The target is the molybdopterin synthase sulfur carrier subunit from Subtercola, and the starting design is a helical minibinder of 81 residues.

Target sequence: MDARSQAVTEGADGRSRVGVRVRYFAAAKAAAGVAEEVCEVGDGSTIDALLGEAGLGGHPVLGRSTFLVNGVATTDRAHLLRDADQLDVLPPFAGG

Starting design: PSRLEMLKFNLGAVKFMLAVARGEHPSFKGMYKAFDDPESQALMASIAKKVKKKVGGKEISDEEMYDMMIKEFEKEIKKAQ

Predicted structure:
């Protein structure tokens, strides 16, 4: 009978938290320490906000990364994310 | 996969990256292995090294880098045929 174990998690603005599936490739995987994870963010969070939540805000490897949102490439870190979105983080090719 | 198949696959990935460097929003059609597969990464590094050797340390844009890599891939494909 622990009601706290079922408590709804809300963001700072009271919005619902959503799960974004994230995959990290190459140097981004090394920076994140995992190949993939589900990041919990507020609905409509940006890619930039998600990376900050993941502890990767300002990481040099991510400065020139390409992102796939549901398979479509973007470099715009202001792109908005929704529940169950798939985010892929593709750093630049090493040495190139 | 054969060397020819590896070359053609990774050429596609470089063309994707060139489109991104040009400000386009290409769809990614199952090419994620090029960014994480060790054999593909080694091939990519080999091609990038040839381009760096040709430019002699001169700084070039991402667009120019990828364009030159495509030309190197095309040369390697001809050799493998």
């Amino acid at each position: 009978m622990d009601a706290r174990s079922q408590a709804v998690t809300e963001g700072a603005d009271g919005r619902s938290r959503v799960g974004v599936r994230v995959r990290y490739f190459a140097a981004a995987k090394a920076a994140a320490g995992v190949a993939e994870e589900v990041c919990e963010v507020g609905d409509g969070s940006t890619i930039d906000a998600l990376l900050g939540e993941a502890g990767l805000g300002g990481h040099p490897v991510l400065g020139r990364s390409t992102f796939l949102v549901n398979g479509v490439a973007t470099t715009d870190r202001a792109h908005l994310l929704r529940d169950a979105d798939q985010l892929d983080v593709l750093p630049p090719f090493a040495g190139g | 996969p054969s060397r020819l198949e590896m070359l053609k696959f990774n050429l596609g990935a470089v063309k994707f990256m060139l489109a991104v460097a040009r400000g386009e929003h290409p769809s990614f059609k199952g090419m994620y292995k090029a960014f994480d597969d060790p054999e593909s990464q080694a091939l990519m590094a080999s091609i990038a090294k040839k381009v760096k050797k040709k430019v002699g340390g001169k700084e070039i844009s991402d667009e120019e880098m990828y364009d030159m890599m495509i030309k190197e891939f095309e040369k390697e494909i001809k050799k493998a045929q």

The binder lies across the target's strands and neighbouring loops. Its first helix sets Phe16 against target Leu68, Ala73 and Leu90, and Val20 against Thr66. In the following loop, binder His25 and Pro26 hydrogen-bond to the backbone of target Ala73, and Phe28 to that of Gly71. The second helix brings Tyr32, Phe35 and Asp36 to target Phe25, while binder Met17, Phe35 and Met44 gather around target Phe93. Salt bridges join binder Asp36 and Asp62 to target Lys29 and Arg64, respectively.

All structures and outcomes here come from computation, not experiment. Each step is compared with the reference, the best design up to that point.

## Step 1: position 17

Met17Lys leaves predicted binding essentially unchanged. The methionine rests against target Phe93, and the lysine keeps that contact while adding a hydrogen bond to Thr66. The new bond may just offset the cost of partly burying a charge. Met17 stays.

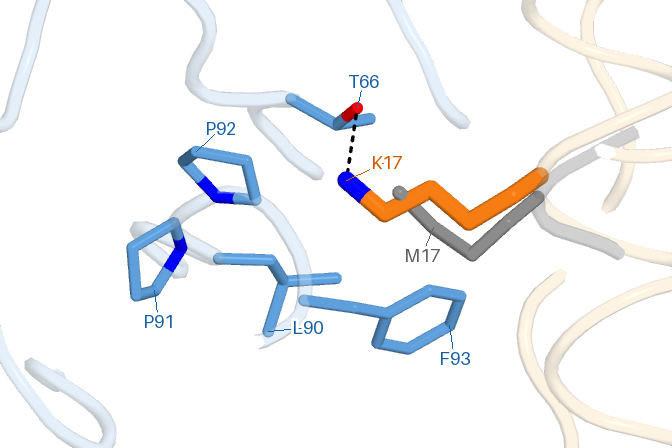
Met17Lys near target Thr66 and Phe93, with the old side chain in gray, the new one in orange and target residues in blue. Here and below, any dashes link polar atoms that lie close in one sampled model; some don't hold up in repeat predictions, and the text doesn't count them.

## Step 2: positions 27 and 70

Ser27Lys + Ile70Val ranks higher and becomes the reference. Ser27 only grazes target Gly71 and Val72, and neither Lys27 nor either residue at 70, in the fourth helix, holds a lasting contact. Elsewhere, binder Val14 reaches target Phe93, Met17 reaches Thr66 and Lys52 hydrogen-bonds to the Ala94 backbone, while Phe16 loses Leu90. The benefit may be indirect and cannot be assigned to either mutation.

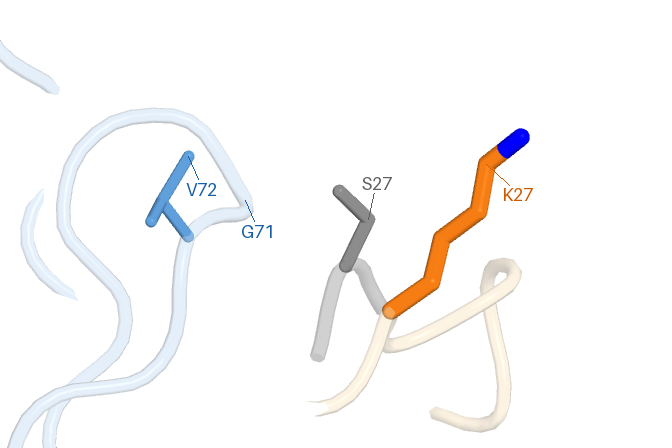
Ser27Lys beside target Gly71 and Val72.

## Step 3: positions 26 and 41

With Pro26Asp + Gln41Met, predicted binding is much weaker, and the pair is dropped. In the reference, Pro26 brushes target Ala73, and Gln41, in the third helix, brushes Ala26 and Phe93. The variant cannot be placed reliably. Losing the proline could loosen the loop, but its effect is not separable from that of Met41.

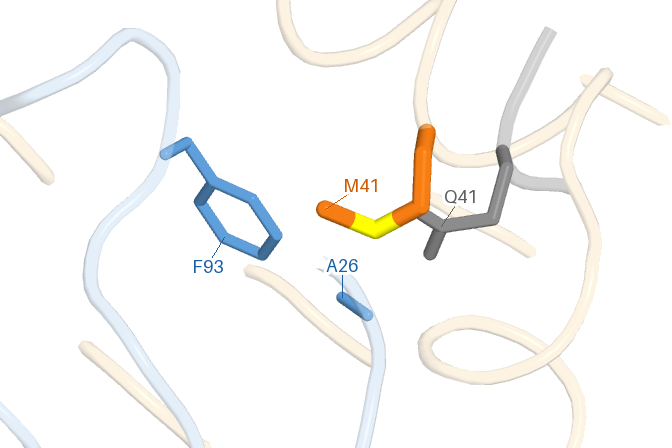
Gln41Met with target Ala26 and Phe93.

## Step 4: position 25

His25Gln is predicted to be helpful and is carried forward. The histidine hydrogen-bonds to the backbone of target Ala73, whereas the glutamine finds no consistent partner. That bond is evidently dispensable, though the contacts do not explain the gain.

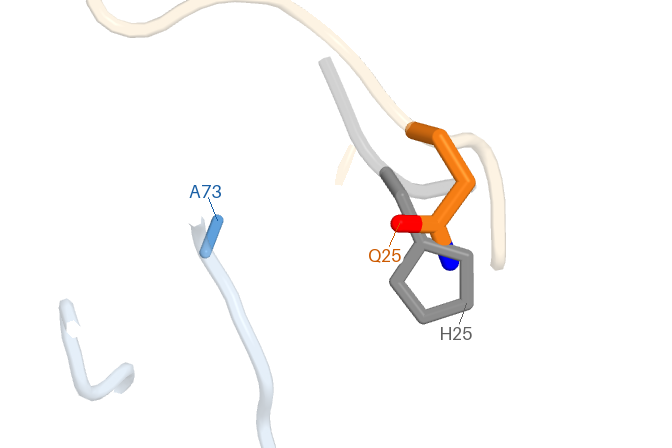
His25Gln next to target Ala73.

## Step 5: positions 9 and 31

Phe9Val + Met31Ser ranks higher, and both mutations enter the reference. Neither position engages the target before or after. However, binder Phe16 gains contact with target Leu68, and Pro26 settles against Ala73 with a backbone hydrogen bond, while Phe28 loses Leu90 and Tyr66 loses Phe93. The smaller side chains may let the first helix and loop seat differently.

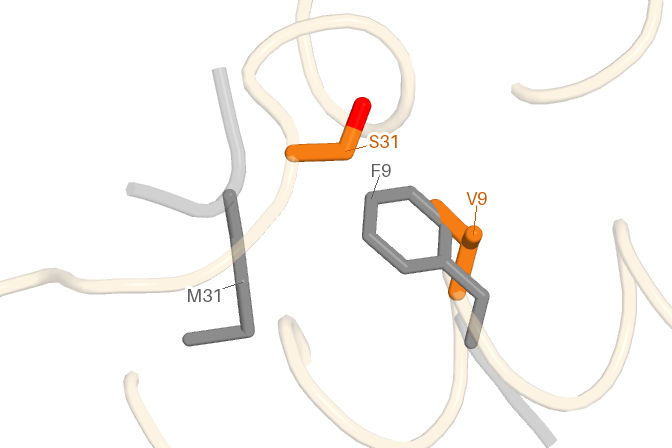
Phe9Val + Met31Ser, with no target residue close enough to show.

## Step 6: position 55

Val55Ala is predicted to be harmless but brings no gain, so it is not kept. Both residues sit in the third helix without engaging the target, which probably explains the indifference.

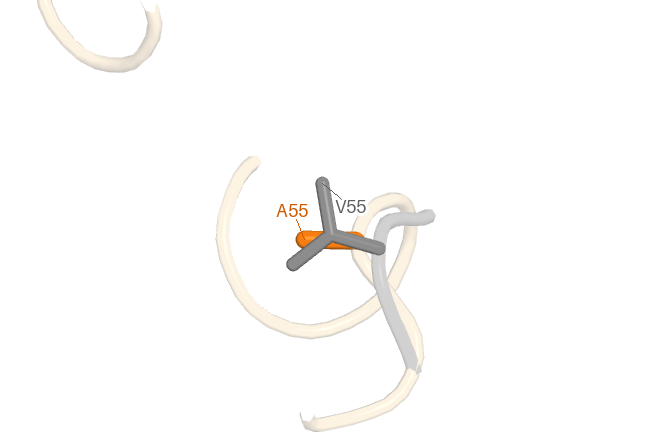
Val55Ala, with no target residue near enough to appear.

## Step 7: positions 13 and 36

Ala13Ser + Asp36Asn ranks far lower and is discarded. Ser13 keeps the alanine's contact with target Phe93, and Asn36 stays against Phe25 but loses the salt bridge to Lys29. Binder Lys27 also loses its contact with target Val72. New hydrogen bonds, from binder Tyr32 to Arg23 and Tyr66 to the Phe93 backbone, do not compensate. A polar hydroxyl may suit the aromatic neighbour poorly, though either mutation could be responsible.

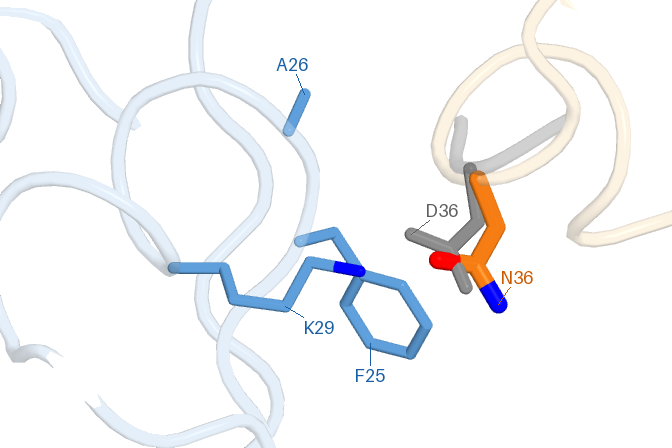
Asp36Asn with target Phe25, Ala26 and Lys29.

## Step 8: position 17

Met17Gln ranks level with the reference, which keeps its methionine. Glutamine preserves the contact with target Phe93 and replaces packing against Thr66 with a hydrogen bond, and binder Phe16 now touches Thr66 too. As with lysine, a long side chain seems able to serve here even with a polar tip.

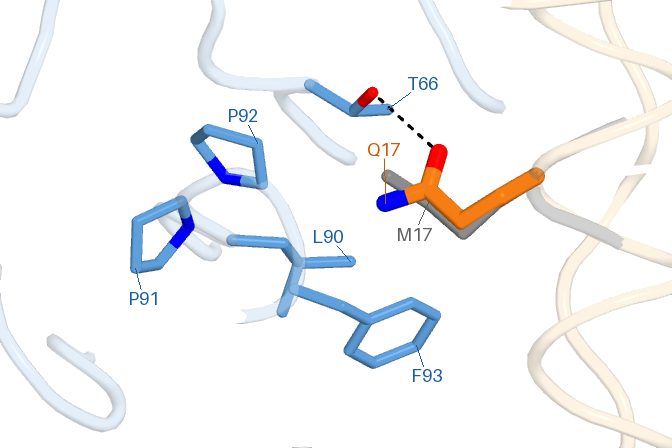
Met17Gln near target Thr66, Leu90 and Phe93.

## Step 9: positions 13 and 28

Predicted binding is weaker for Ala13Ile + Phe28Glu, which is set aside. The binder adopts a different pose, with Ile13 leaving target Phe93 and only skimming Leu68 and Leu90. Glu28 retains neither the phenylalanine's contact with Leu68 nor its backbone bond to Gly71. A carboxylate is a poor match for a leucine surface, and added bulk at 13 may also contribute.

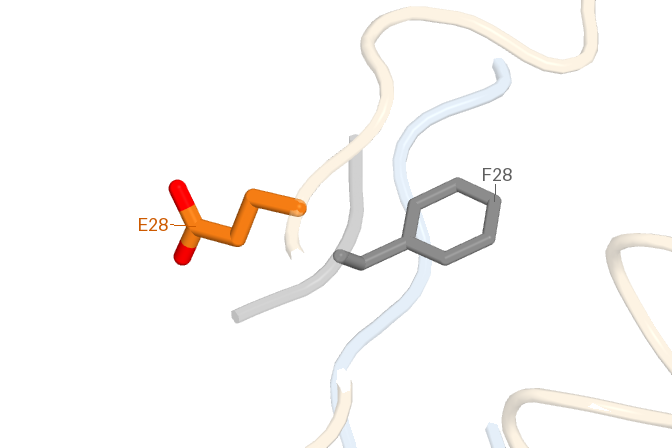
Phe28Glu, with the old binder laid onto the new pose and no target residue close enough to show.

## Step 10: positions 12 and 55

Gly12Ala + Val55Ala makes no appreciable difference to the ranking and is not retained. Neither position holds onto the target in either design. Alanine usually favors a helix more than glycine does, but no benefit shows here.

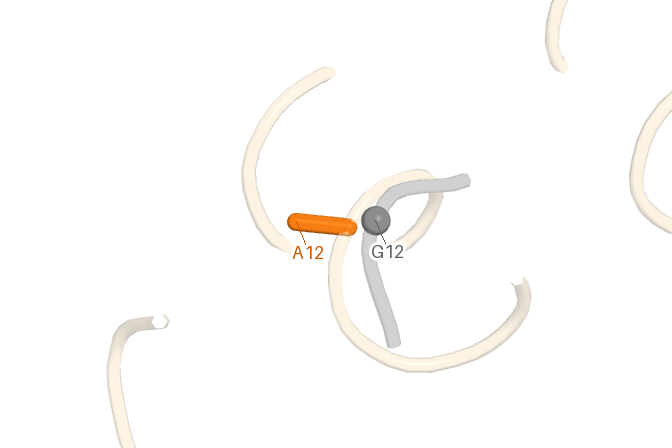
Gly12Ala, with no target residue within drawing range.

## Step 11: positions 27 and 66

Lys27Tyr + Tyr66Trp is predicted to be very harmful, and the reference stands. Binder Lys27 lies against target Val72, and binder Tyr66 lightly touches Pro92 and Phe93. With both enlarged, no trustworthy binding mode emerges. Crowding is plausible, but there are no dependable contacts to confirm it.

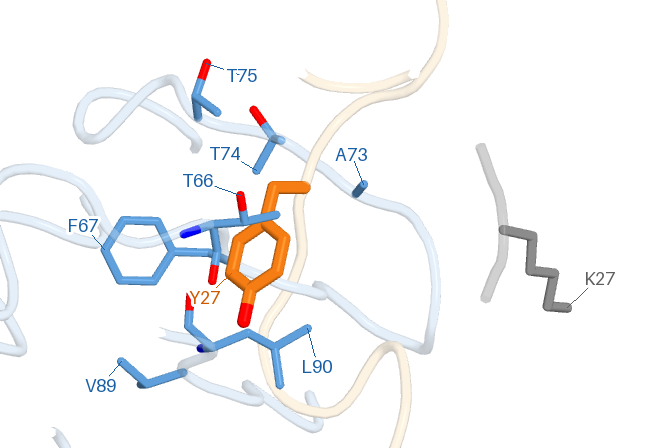
Lys27Tyr, with the variant laid onto the earlier design's pose, near target residues including Thr66, Ala73 and Leu90.

## Step 12: position 32

Tyr32Trp ranks lower, so the tyrosine stays. In the reference it nestles against target Phe25, Leu68 and Asp88, and hydrogen-bonds to Asp88. Tryptophan keeps this packing and reaches Arg23 as well, but loses the hydrogen bond. That suggests a well-placed hydroxyl is worth more here than a larger ring.

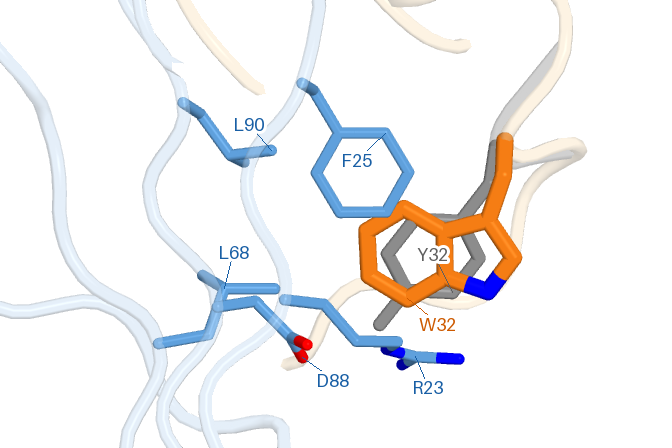
Tyr32Trp among target Arg23, Phe25, Leu68, Asp88 and Leu90.

## Step 13: position 36

Asp36Thr is predicted to be neutral and is not adopted. Threonine stays against target Phe25 without the salt bridge to Lys29, while binder Tyr66 gains packing and a hydrogen bond with Phe93. The bridge therefore seems replaceable, and its loss alone is unlikely to explain step 7.

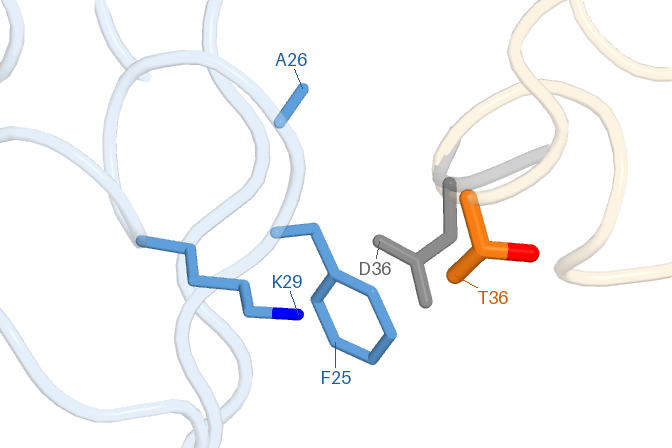
Asp36Thr beside target Phe25, Ala26 and Lys29.

## Step 14: positions 25 and 48

Gln25Ala + Ala48Glu gives weaker predicted binding and is left behind. Gln25 now skims target Val72, Ala73 and Thr74, and alanine no longer reaches Thr74. Glu48 sits more firmly against target Ala94 than the alanine does. Binder Tyr66 gains contact with target Phe93, but Ala13 loses it. A charge beside this nonpolar loop may be costly, although the shorter residue at 25 could matter too.

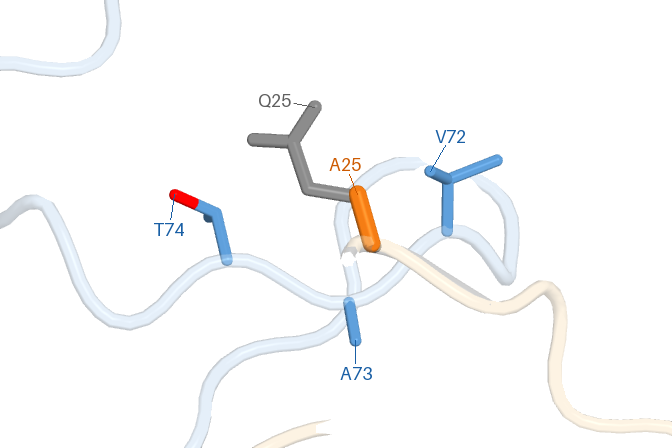
Gln25Ala alongside target Val72, Ala73 and Thr74.

## Step 15: positions 13 and 27

Ala13Tyr + Lys27Arg is predicted to be harmful and is not kept. Arg27 trades the lysine's contact with target Val72 for a hydrogen bond to the Asn70 backbone. Tyr13 still touches target Phe93, but binder Val14 and Met17 lose it, as though the large ring holds the helix away. The mutations' separate effects are unknown.

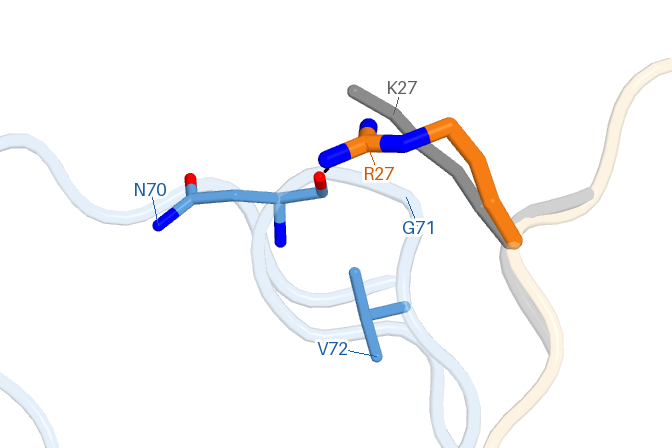
Lys27Arg near target Asn70, Gly71 and Val72.

## Step 16: positions 34 and 36

Ala34Ile + Asp36Trp falls far below the reference and is dropped. Ile34 loses the alanine's faint contact with target Phe93, and Trp36 lies against Phe25 but cannot form the Lys29 salt bridge. Binder Tyr32 gains target Arg23, while Val14 loses Phe93. Since threonine is tolerated at 36, added bulk at either position is a likelier cause than the missing charge.

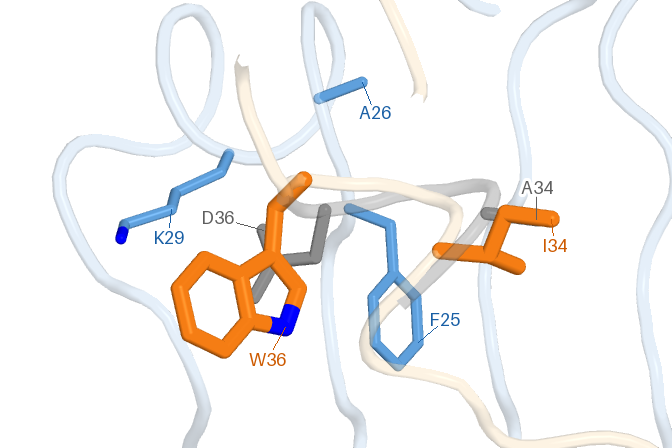
Asp36Trp + Ala34Ile with target Phe25, Ala26 and Lys29.

## Step 17: positions 13 and 36

For Ala13Lys + Asp36Glu, predicted binding is much weaker, and the reference is unchanged. Glu36 preserves both the contact with target Phe25 and the bridge to Lys29. Lys13, however, loses Phe93, as does binder Val14. This casts suspicion on the lysine, without clearing the longer acid.

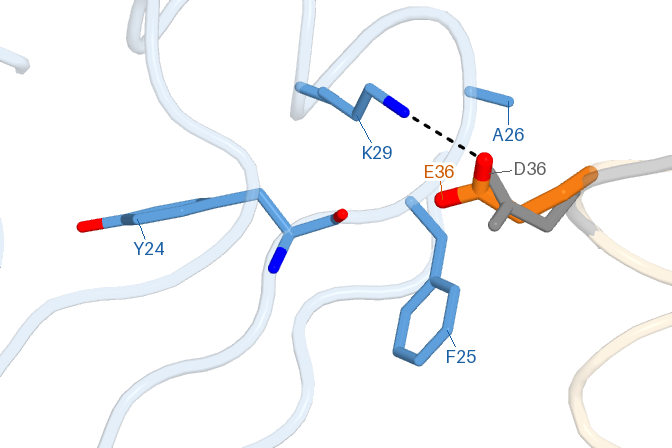
Asp36Glu with target Tyr24, Phe25, Ala26 and Lys29.

## What this target wants

The best design is the one from step 5, carrying Phe9Val + His25Gln + Ser27Lys + Met31Ser + Ile70Val. It ranks far higher than the start, and its interface is predicted with confidence.

Final design: PSRLEMLKVNLGAVKFMLAVARGEQPKFKGSYKAFDDPESQALMASIAKKVKKKVGGKEISDEEMYDMMVKEFEKEIKKAQ

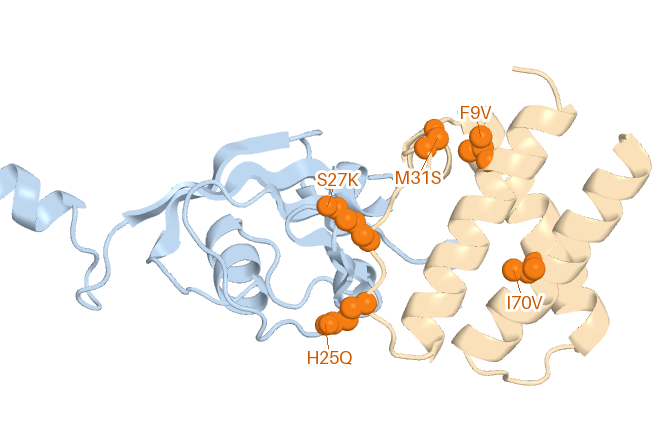
The final complex, with the target in pale blue, the binder in pale orange and side chains that differ from the start as orange spheres.

The predictions favor a largely nonpolar face, with binder Ala13, Val14, Met17, Phe35 and Met44 around target Phe93. Binder Phe16 and Phe28 cover target Leu68, Val20 meets Thr66, and Phe35 also spans Phe25 and Leu90. In the binder's loop, Pro26 and Phe28 supply backbone bonds to target Ala73 and Gly71, with Lys27 against Val72. Binder Asp36 and Asp62 pair with target Lys29 and Arg64.

Single mutations give the clearest preferences: glutamine over histidine at 25, and tyrosine over tryptophan at 32, where it can bond to target Asp88. Position 17 accepts long nonpolar or polar side chains, and 36 accepts the small aspartate or threonine. The predictions argue against replacing Ala13, Pro26 or Phe28, or adding bulk at 27, 34, 36 or 66, though that evidence comes from paired mutations. They also favor exploring smaller side chains just outside the interface, which may improve the fit without touching the target.